# Designing a minibinder for MoaE

The target is the molybdopterin synthase subunit MoaE from Methanothrix.

Target sequence: MISDSEIDLEEILGRSINPDYGAVVAFIGVVRADPGVLGMEVEAYDEAALEELKRIKEEAIARFGLSFVDVVHRKGRLLLGEVIVAVVCASSHRKEAFQACEYVIDELKRRVPMWKKELTEEGGRWVKGDA

Starting binder, the first template: QAEIRFRKRDRRTGDRLEVIIWVRLSPTEAFNAMATIDLETGEAEAESNRPDVDLSPLEALVRLLAEEDGEEGEVVLRSGDPTLEALLRALQ

Modelled complex:
Amino acid sequence: MISDSEIDLEEILGRSINPDYGAVVAFIGVVRADPGVLGMEVEAYDEAALEELKRIKEEAIARFGLSFVDVVHRKGRLLLGEVIVAVVCASSHRKEAFQACEYVIDELKRRVPMWKKELTEEGGRWVKGDA
Amino acid sequence: QAEIRFRKRDRRTGDRLEVIIWVRLSPTEAFNAMATIDLETGEAEAESNRPDVDLSPLEALVRLLAEEDGEEGEVVLRSGDPTLEALLRALQ
Repeated sequence: MISDSEIDLEEILGRSINPDYGAVVAFIGVVRADPGVLGMEVEAYDEAALEELKRIKEEAIARFGLSFVDVVHRKGRLLLGEVIVAVVCASSHRKEAFQACEYVIDELKRRVPMWKKELTEEGGRWVKGDA
Repeated sequence: QAEIRFRKRDRRTGDRLEVIIWVRLSPTEAFNAMATIDLETGEAEAESNRPDVDLSPLEALVRLLAEEDGEEGEVVLRSGDPTLEALLRALQ
């Protein structure tokens, strides 16, 4: 999901808790307070981004045998400390949940049509690929 | 299948135009790029999250897009478009 609104972590994590799922692993990305950074702006090709996210989730399910996977990513303007992205993976065993969560985050950053701009007093600065 | 998307951004630094670019090569391979064009000189510079890819073909197309009127616009190139096929060959 691509959202203009604050990510509701309690809701996303709550959907992952089920006696049929197992171990849950979540990645939460936040806007860092790096020197000079006042906030962040995220732009996306909404329709293409949703399609790529769907493909990545389907790949993770097939590759790691997930019981549950969800991805919520912010777009628009974010304040320092706001949640940018939440990835939640559940699997019968923790190894697969960890591996899947890493896979989903890595593929999201690599393939999904999103651009992040750090906002500074001197204007904006585009973030190329996170490590 | 394959597609490339370009979107011009409004100016934020005066005489420079920013263009966001998304390149999908296959169902599982895609990358993001950003180009900045100096509107006075026509010089374009692109960067991406794929340092192994030569972005010169994208820079060339972005120069042509910068010559068009308007500060915002979206161009989508899809499979079957001769321009897309030429760009894909140049990027590979």

All structures and outcomes here are predictions, made by evaluating modelled interfaces rather than by measurement.

## 1. Phe31

Binder Phe31, on strand 3, only grazes target Arg110. What does histidine in its place do?

The predicted effect is strongly negative, and no reliable pose emerges. So faint a contact cannot explain this; the phenylalanine may support the binder's own fold.

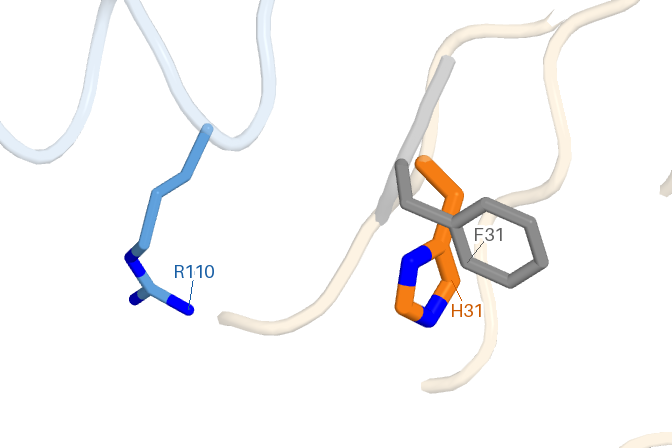
Histidine in place of Phe31 near Arg110, with the old side chain gray, the new one orange and target residues blue. Dashes in these pictures mark polar contacts in a single prediction; the text goes by what most predictions agree on, which may be fewer bonds.

## 2. Arg24

On strand 2, binder Arg24 forms a salt bridge with target Glu52, close to target Arg55. How does phenylalanine fare here?

It is expected to reduce affinity sharply. The mutant's placement is uncertain, plausibly because an uncharged ring cannot replace the salt bridge.

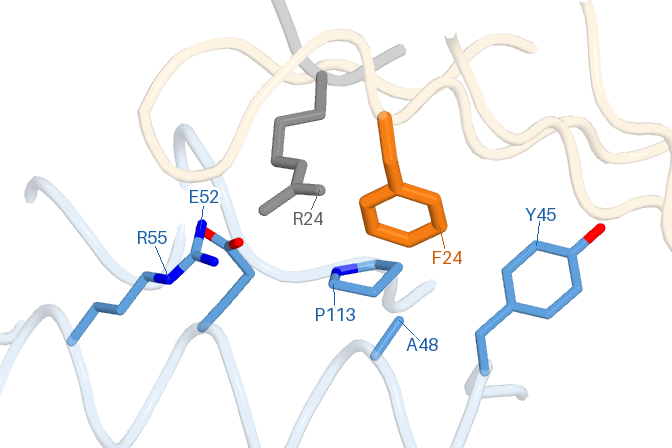
Phenylalanine in place of Arg24, overlaid on the template's pose near Glu52 and Arg55.

## 3. Arg24 again

With both Glu52 and Arg55 of the target nearby, what about glutamate in place of binder Arg24?

This mutant scores far below the template. Glu24 pairs with Arg55, but the pose shifts, and binder Arg5 and Phe6 lose target Tyr45. Pairing with Glu52 seems to hold the binder in a better position.

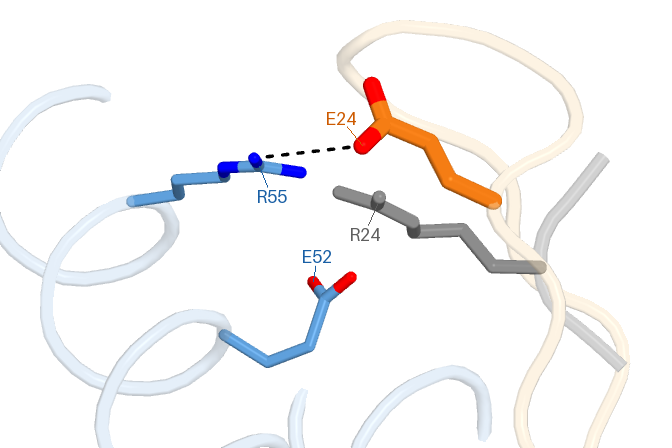
Glutamate in place of Arg24, with Glu52 and Arg55.

## 4. Phe31 again

What follows from leucine in place of binder Phe31, the residue that brushes target Arg110?

The edit is predicted to be deleterious, though less so than histidine. Leu31 has no lasting target contact, and binder Asn49 loses its hydrogen bond to target Lys109. A large hydrophobic residue here probably helps position its neighbours.

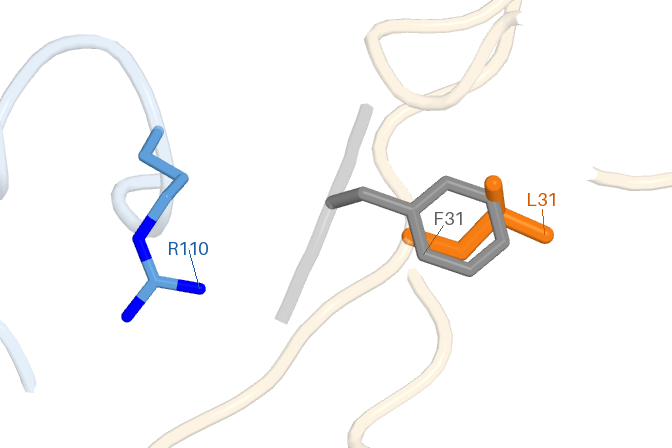
Leucine in place of Phe31, near Arg110.

## 5. Arg12, Arg24, Pro27 and Ala33

Binder Arg12 and Arg24 pair with target Glu41 and Glu52, while the backbones of Pro27 and Ala33 bond to target Arg111 and Trp115. What happens with threonine in place of Pro27 and tyrosine in place of the other three?

The mutant scores far below the template and has no dependable pose. No single edit can be blamed, though an aromatic at 24 has already fared badly alone.

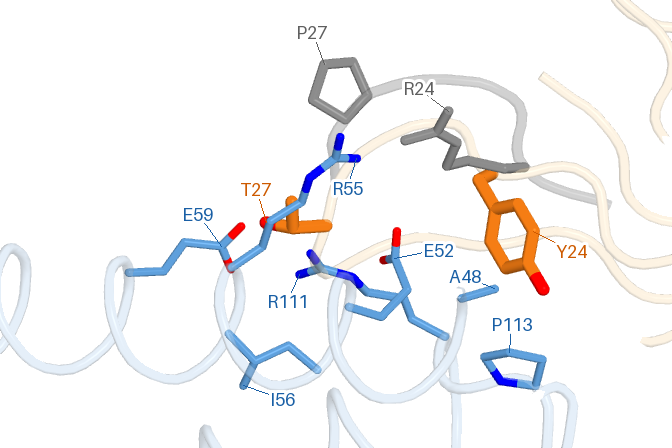
Tyrosine in place of Arg24 and threonine in place of Pro27, overlaid on the template's pose near Glu52, Arg55 and Arg111.

## 6. Arg12, Glu18, Asn32 and Glu74

Binder Arg12 pairs with target Glu41, Glu18 with Lys117; Asn32 bonds to the target's Val112 backbone, and Glu74 touches its Tyr45. What if the four become serine, aspartate, glycine and valine, respectively?

The set is expected to reduce affinity greatly, and the binding geometry is unresolved. Every side chain shrinks, so several contacts may fall out of reach together.

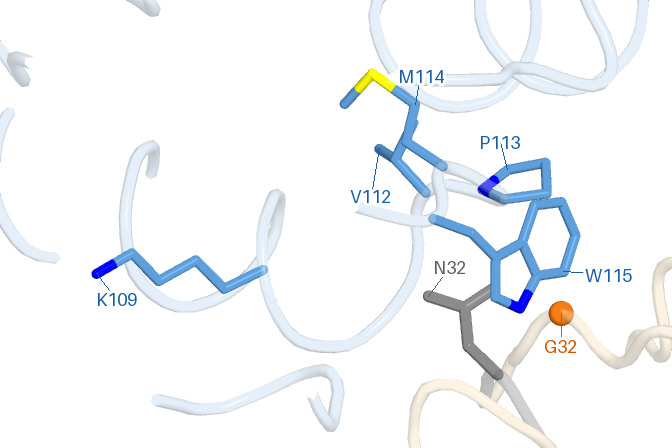
Glycine in place of Asn32, near Val112 and Trp115.

## 7. Arg9

Binder Arg9, in a loop, forms a salt bridge with target Glu43 and rests on Trp126, near the like-charged Lys117. How does glutamate in its place compare?

The predicted effect is negative. Glu9 loses these favorable contacts and sits close to Glu43, so repulsion is a likely cause.

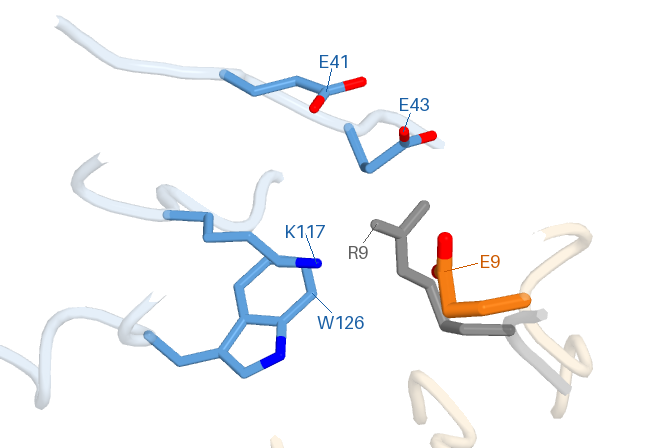
Glutamate in place of Arg9, with Glu43, Lys117 and Trp126.

## 8. Glu29, Ala30, Phe31 and Glu47

Binder Glu29 and Phe31 skim target Arg110, Ala30 lies against Arg111, and binder Glu47 pairs with Lys128. What comes of aspartate in place of both glutamates, serine in place of Ala30 and methionine in place of Phe31?

The combination is predicted to be deleterious. Asp29 gains a salt bridge to Arg110 and Ser30 bonds to target backbone, but Asp47 trades its salt bridge for a hydrogen bond to target Gly129. That trade, or losing Phe31, may outweigh the gains.

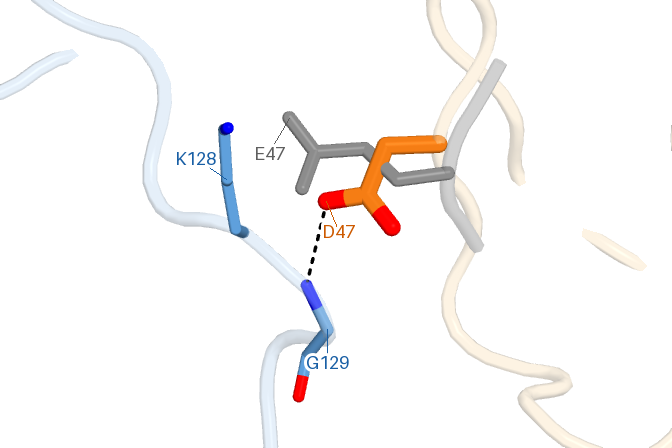
Aspartate in place of Glu47, with Lys128 and Gly129.

## 9. Glu29

Binder Glu29, on strand 3, has only a fleeting contact with target Arg110. What does leucine in its place do?

It is expected to reduce affinity. Leu29 makes no stable contact, and backbone bonds from binder Thr28 to Arg110 and Phe6 to target Tyr45 disappear. An acid probably suits this basic patch better.

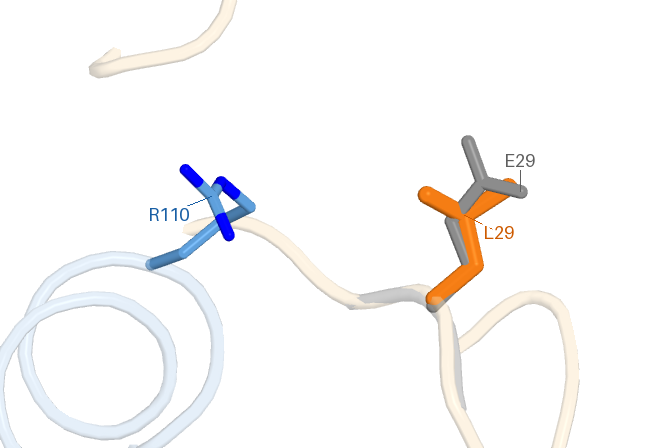
Leucine in place of Glu29, near Arg110.

## 10. Arg5

Binder Arg5, on strand 1, lies against target Tyr45. How does tyrosine in its place fare?

The edit is expected to enhance affinity, and this mutant becomes the template. Tyr5 contacts both Tyr45 and Trp115, suggesting that a ring fits this aromatic patch. Binder Glu3 gains a hydrogen bond to Tyr45 and Ile21 a backbone bond to Trp115, although Phe6's bond to Tyr45 is lost.

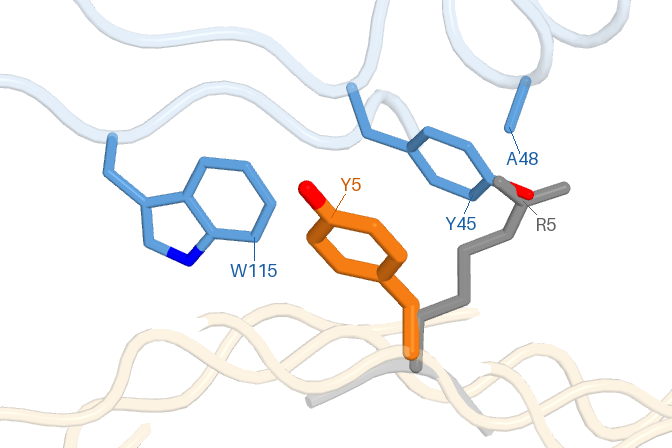
Tyrosine in place of Arg5, with Tyr45 and Trp115.

## 11. Asn49

Binder Asn49, in a loop, hydrogen-bonds to the backbone of target Lys109 and Arg110. What is the effect of glutamate in its place?

The mutant scores below the template. Glu49 turns to target Lys128 and Gly129 instead. Unlike an amide, a carboxylate cannot donate hydrogen bonds to backbone carbonyls, which may explain the loss.

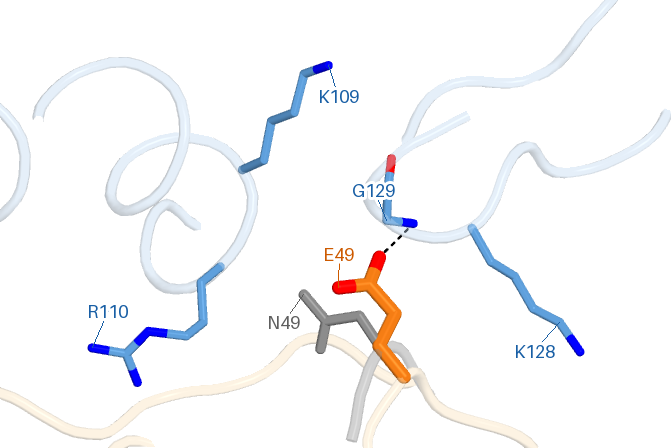
Glutamate in place of Asn49, with Lys109, Arg110, Lys128 and Gly129.

## 12. Arg9, Ile21, Ala30 and Asn32

Binder Arg9 pairs with target Glu41 and Glu43, Ile21 and Asn32 contact Trp115, and Ala30 touches Arg111. What if lysine, glutamate, valine and serine take positions 9, 21, 30 and 32, respectively?

The predicted effect is strongly negative, with no trustworthy pose. The edits cannot be separated, though a charge replacing hydrophobic Ile21 could unsettle strand 2.

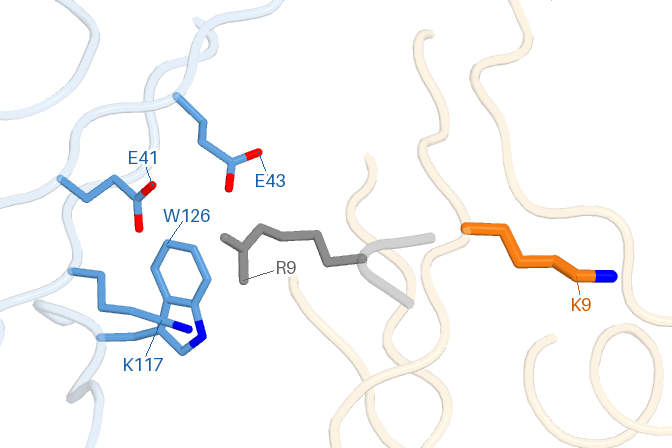
Lysine in place of Arg9, overlaid on the template's pose near Glu41, Glu43, Lys117 and Trp126.

## 13. Ile20

Binder Ile20, on strand 2, nestles against target Glu43, Trp115 and Trp126. What about leucine in its place?

This edit is predicted to be beneficial and joins the template. Leu20 touches the same residues, so the contacts do not explain the gain; its different branching may fit the tryptophans more snugly.

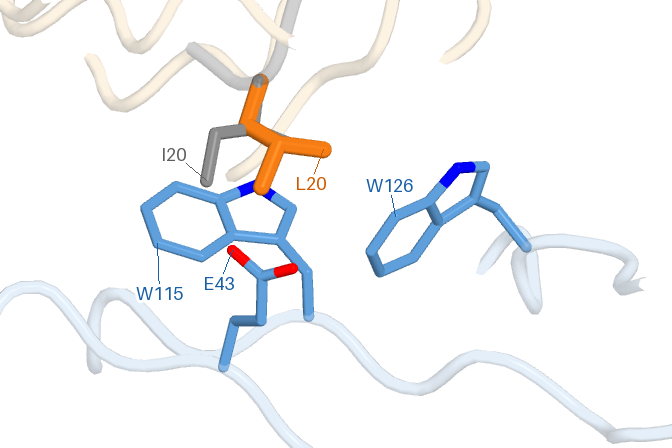
Leucine in place of Ile20, with Glu43, Trp115 and Trp126.

## 14. Arg9 again

Binder Arg9 still forms a salt bridge with target Glu43. How does histidine in its place compare?

It is predicted to be neutral and is not kept. His9 hydrogen-bonds to Glu43, suggesting that a full positive charge is unnecessary.

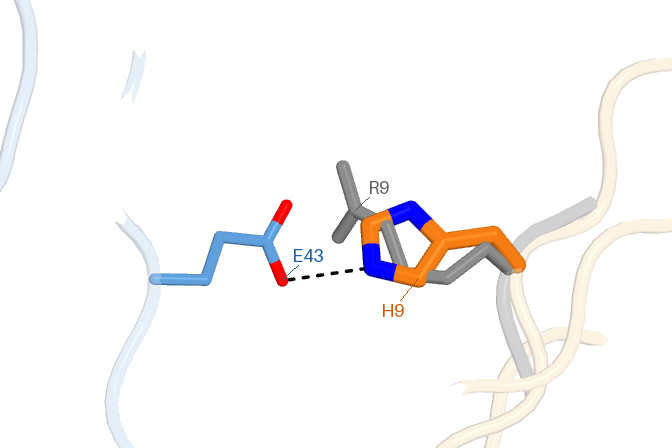
Histidine in place of Arg9, with Glu43.

## 15. Glu3

Binder Glu3, on strand 1, touches and hydrogen-bonds to target Tyr45. What does valine in its place do?

The mutant scores far below the template. Val3 loses hold of the target, the pose shifts, and binder Tyr5 leaves target Trp115. Glu3 appears to anchor this end of the strand.

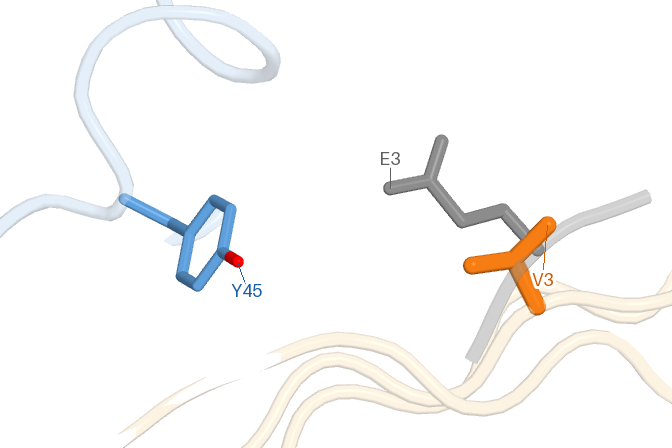
Valine in place of Glu3, near Tyr45.

## 16. Ala33

Binder Ala33, on strand 3, hydrogen-bonds through its backbone to target Trp115. What happens with glycine in its place?

The mutant scores about level with the template, which stays unchanged. Gly33 keeps the bond, which needs no side chain, although binder Asn32 slips off Trp115.

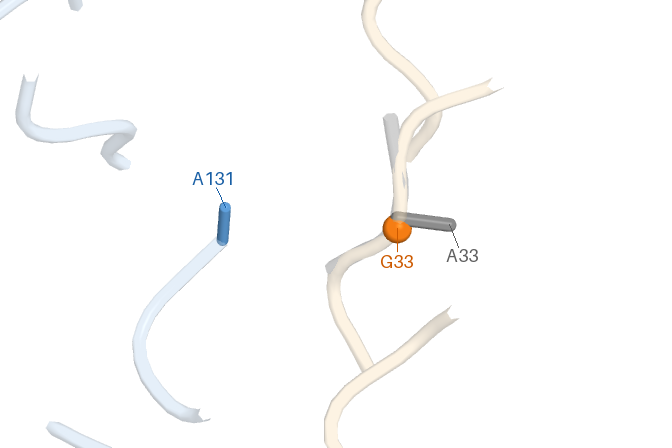
Glycine in place of Ala33, near Ala131.

## 17. Arg9, Ala33, Ala46 and Leu64

Binder Arg9 and Ala33 contact target Glu43 and Trp115; Ala46 on strand 4 and Leu64 in the helix have no regular target partner. What if the four become histidine, glycine, leucine and alanine, respectively?

Together they are expected to enhance affinity, and all enter the template. His9 bonds to Glu43 and touches target Trp126, Gly33 keeps its bond, and Leu46 and Ala64 stay off the interface. Since the first two edits are neutral alone, internal repacking may contribute, but no single edit earns the credit.

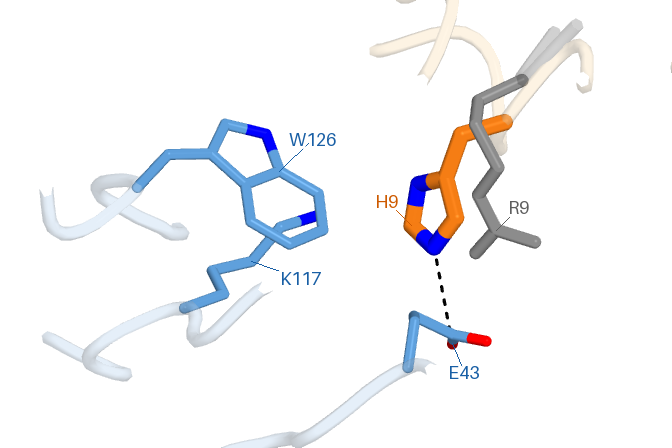
Histidine in place of Arg9, with Glu43, Lys117 and Trp126.

## 18. Tyr5, His9, Leu20 and Gly33

Binder Tyr5, Leu20 and Gly33 all contact target Trp115, and His9 bonds to Glu43. What follows from restoring arginine at 5 and 9, isoleucine at 20 and alanine at 33?

The reversal is predicted to be strongly deleterious. Arg9 regains its salt bridges, but Arg5 misses Trp115, binder Glu3 loses target Tyr45, and Ile21 loses its backbone bond. Leu46 and Ala64 apparently cannot sustain the improvement alone.

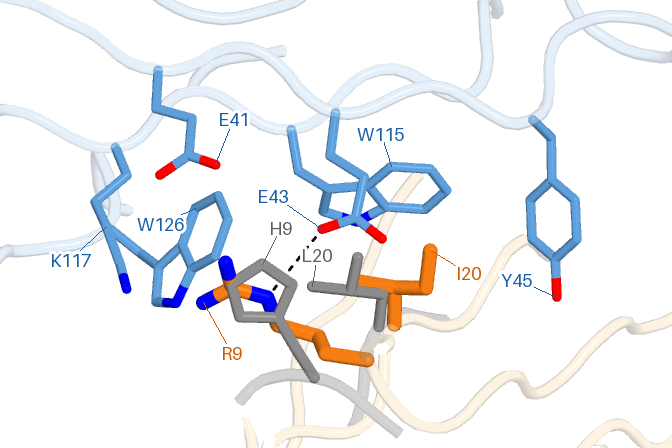
Arginine in place of His9 and isoleucine in place of Leu20, with Glu41, Glu43, Trp115 and Trp126.

## What MoaE wants from a binder

The best design is mutant 17, carrying Tyr5, His9, Leu20, Gly33, Leu46 and Ala64. It scores far above the start, with a confidently predicted interface.

Final binder: QAEIYFRKHDRRTGDRLEVLIWVRLSPTEAFNGMATIDLETGEAELESNRPDVDLSPLEALVRALAEEDGEEGEVVLRSGDPTLEALLRALQ

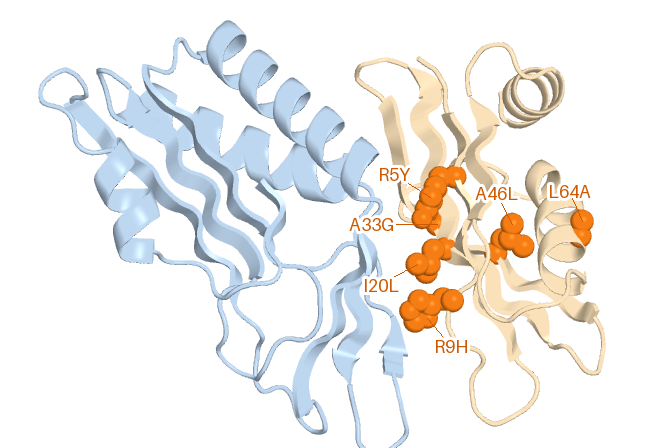
The final complex, with the target pale blue, the binder pale orange and side chains that differ from the start as orange spheres.

The predictions favor covering the target's Tyr45, Trp115 and Trp126 with an aromatic at binder position 5 and leucine at 20. Binder Trp22, never edited, also lies on Tyr45 and Trp115, and the backbones of positions 21 and 33 bond to Trp115.

Around this patch, they favor matched polar partners: binder Glu3 for target Tyr45, histidine or arginine at 9 for Glu43, Arg24 for Glu52, Glu29 for Arg110, and Asn49 for the backbone of Lys109 and Arg110.

They disfavor glutamate at binder positions 9, 24 and 49, an aromatic at 24, aliphatic side chains at 3 and 29, and replacing Phe31, however little it touches the target.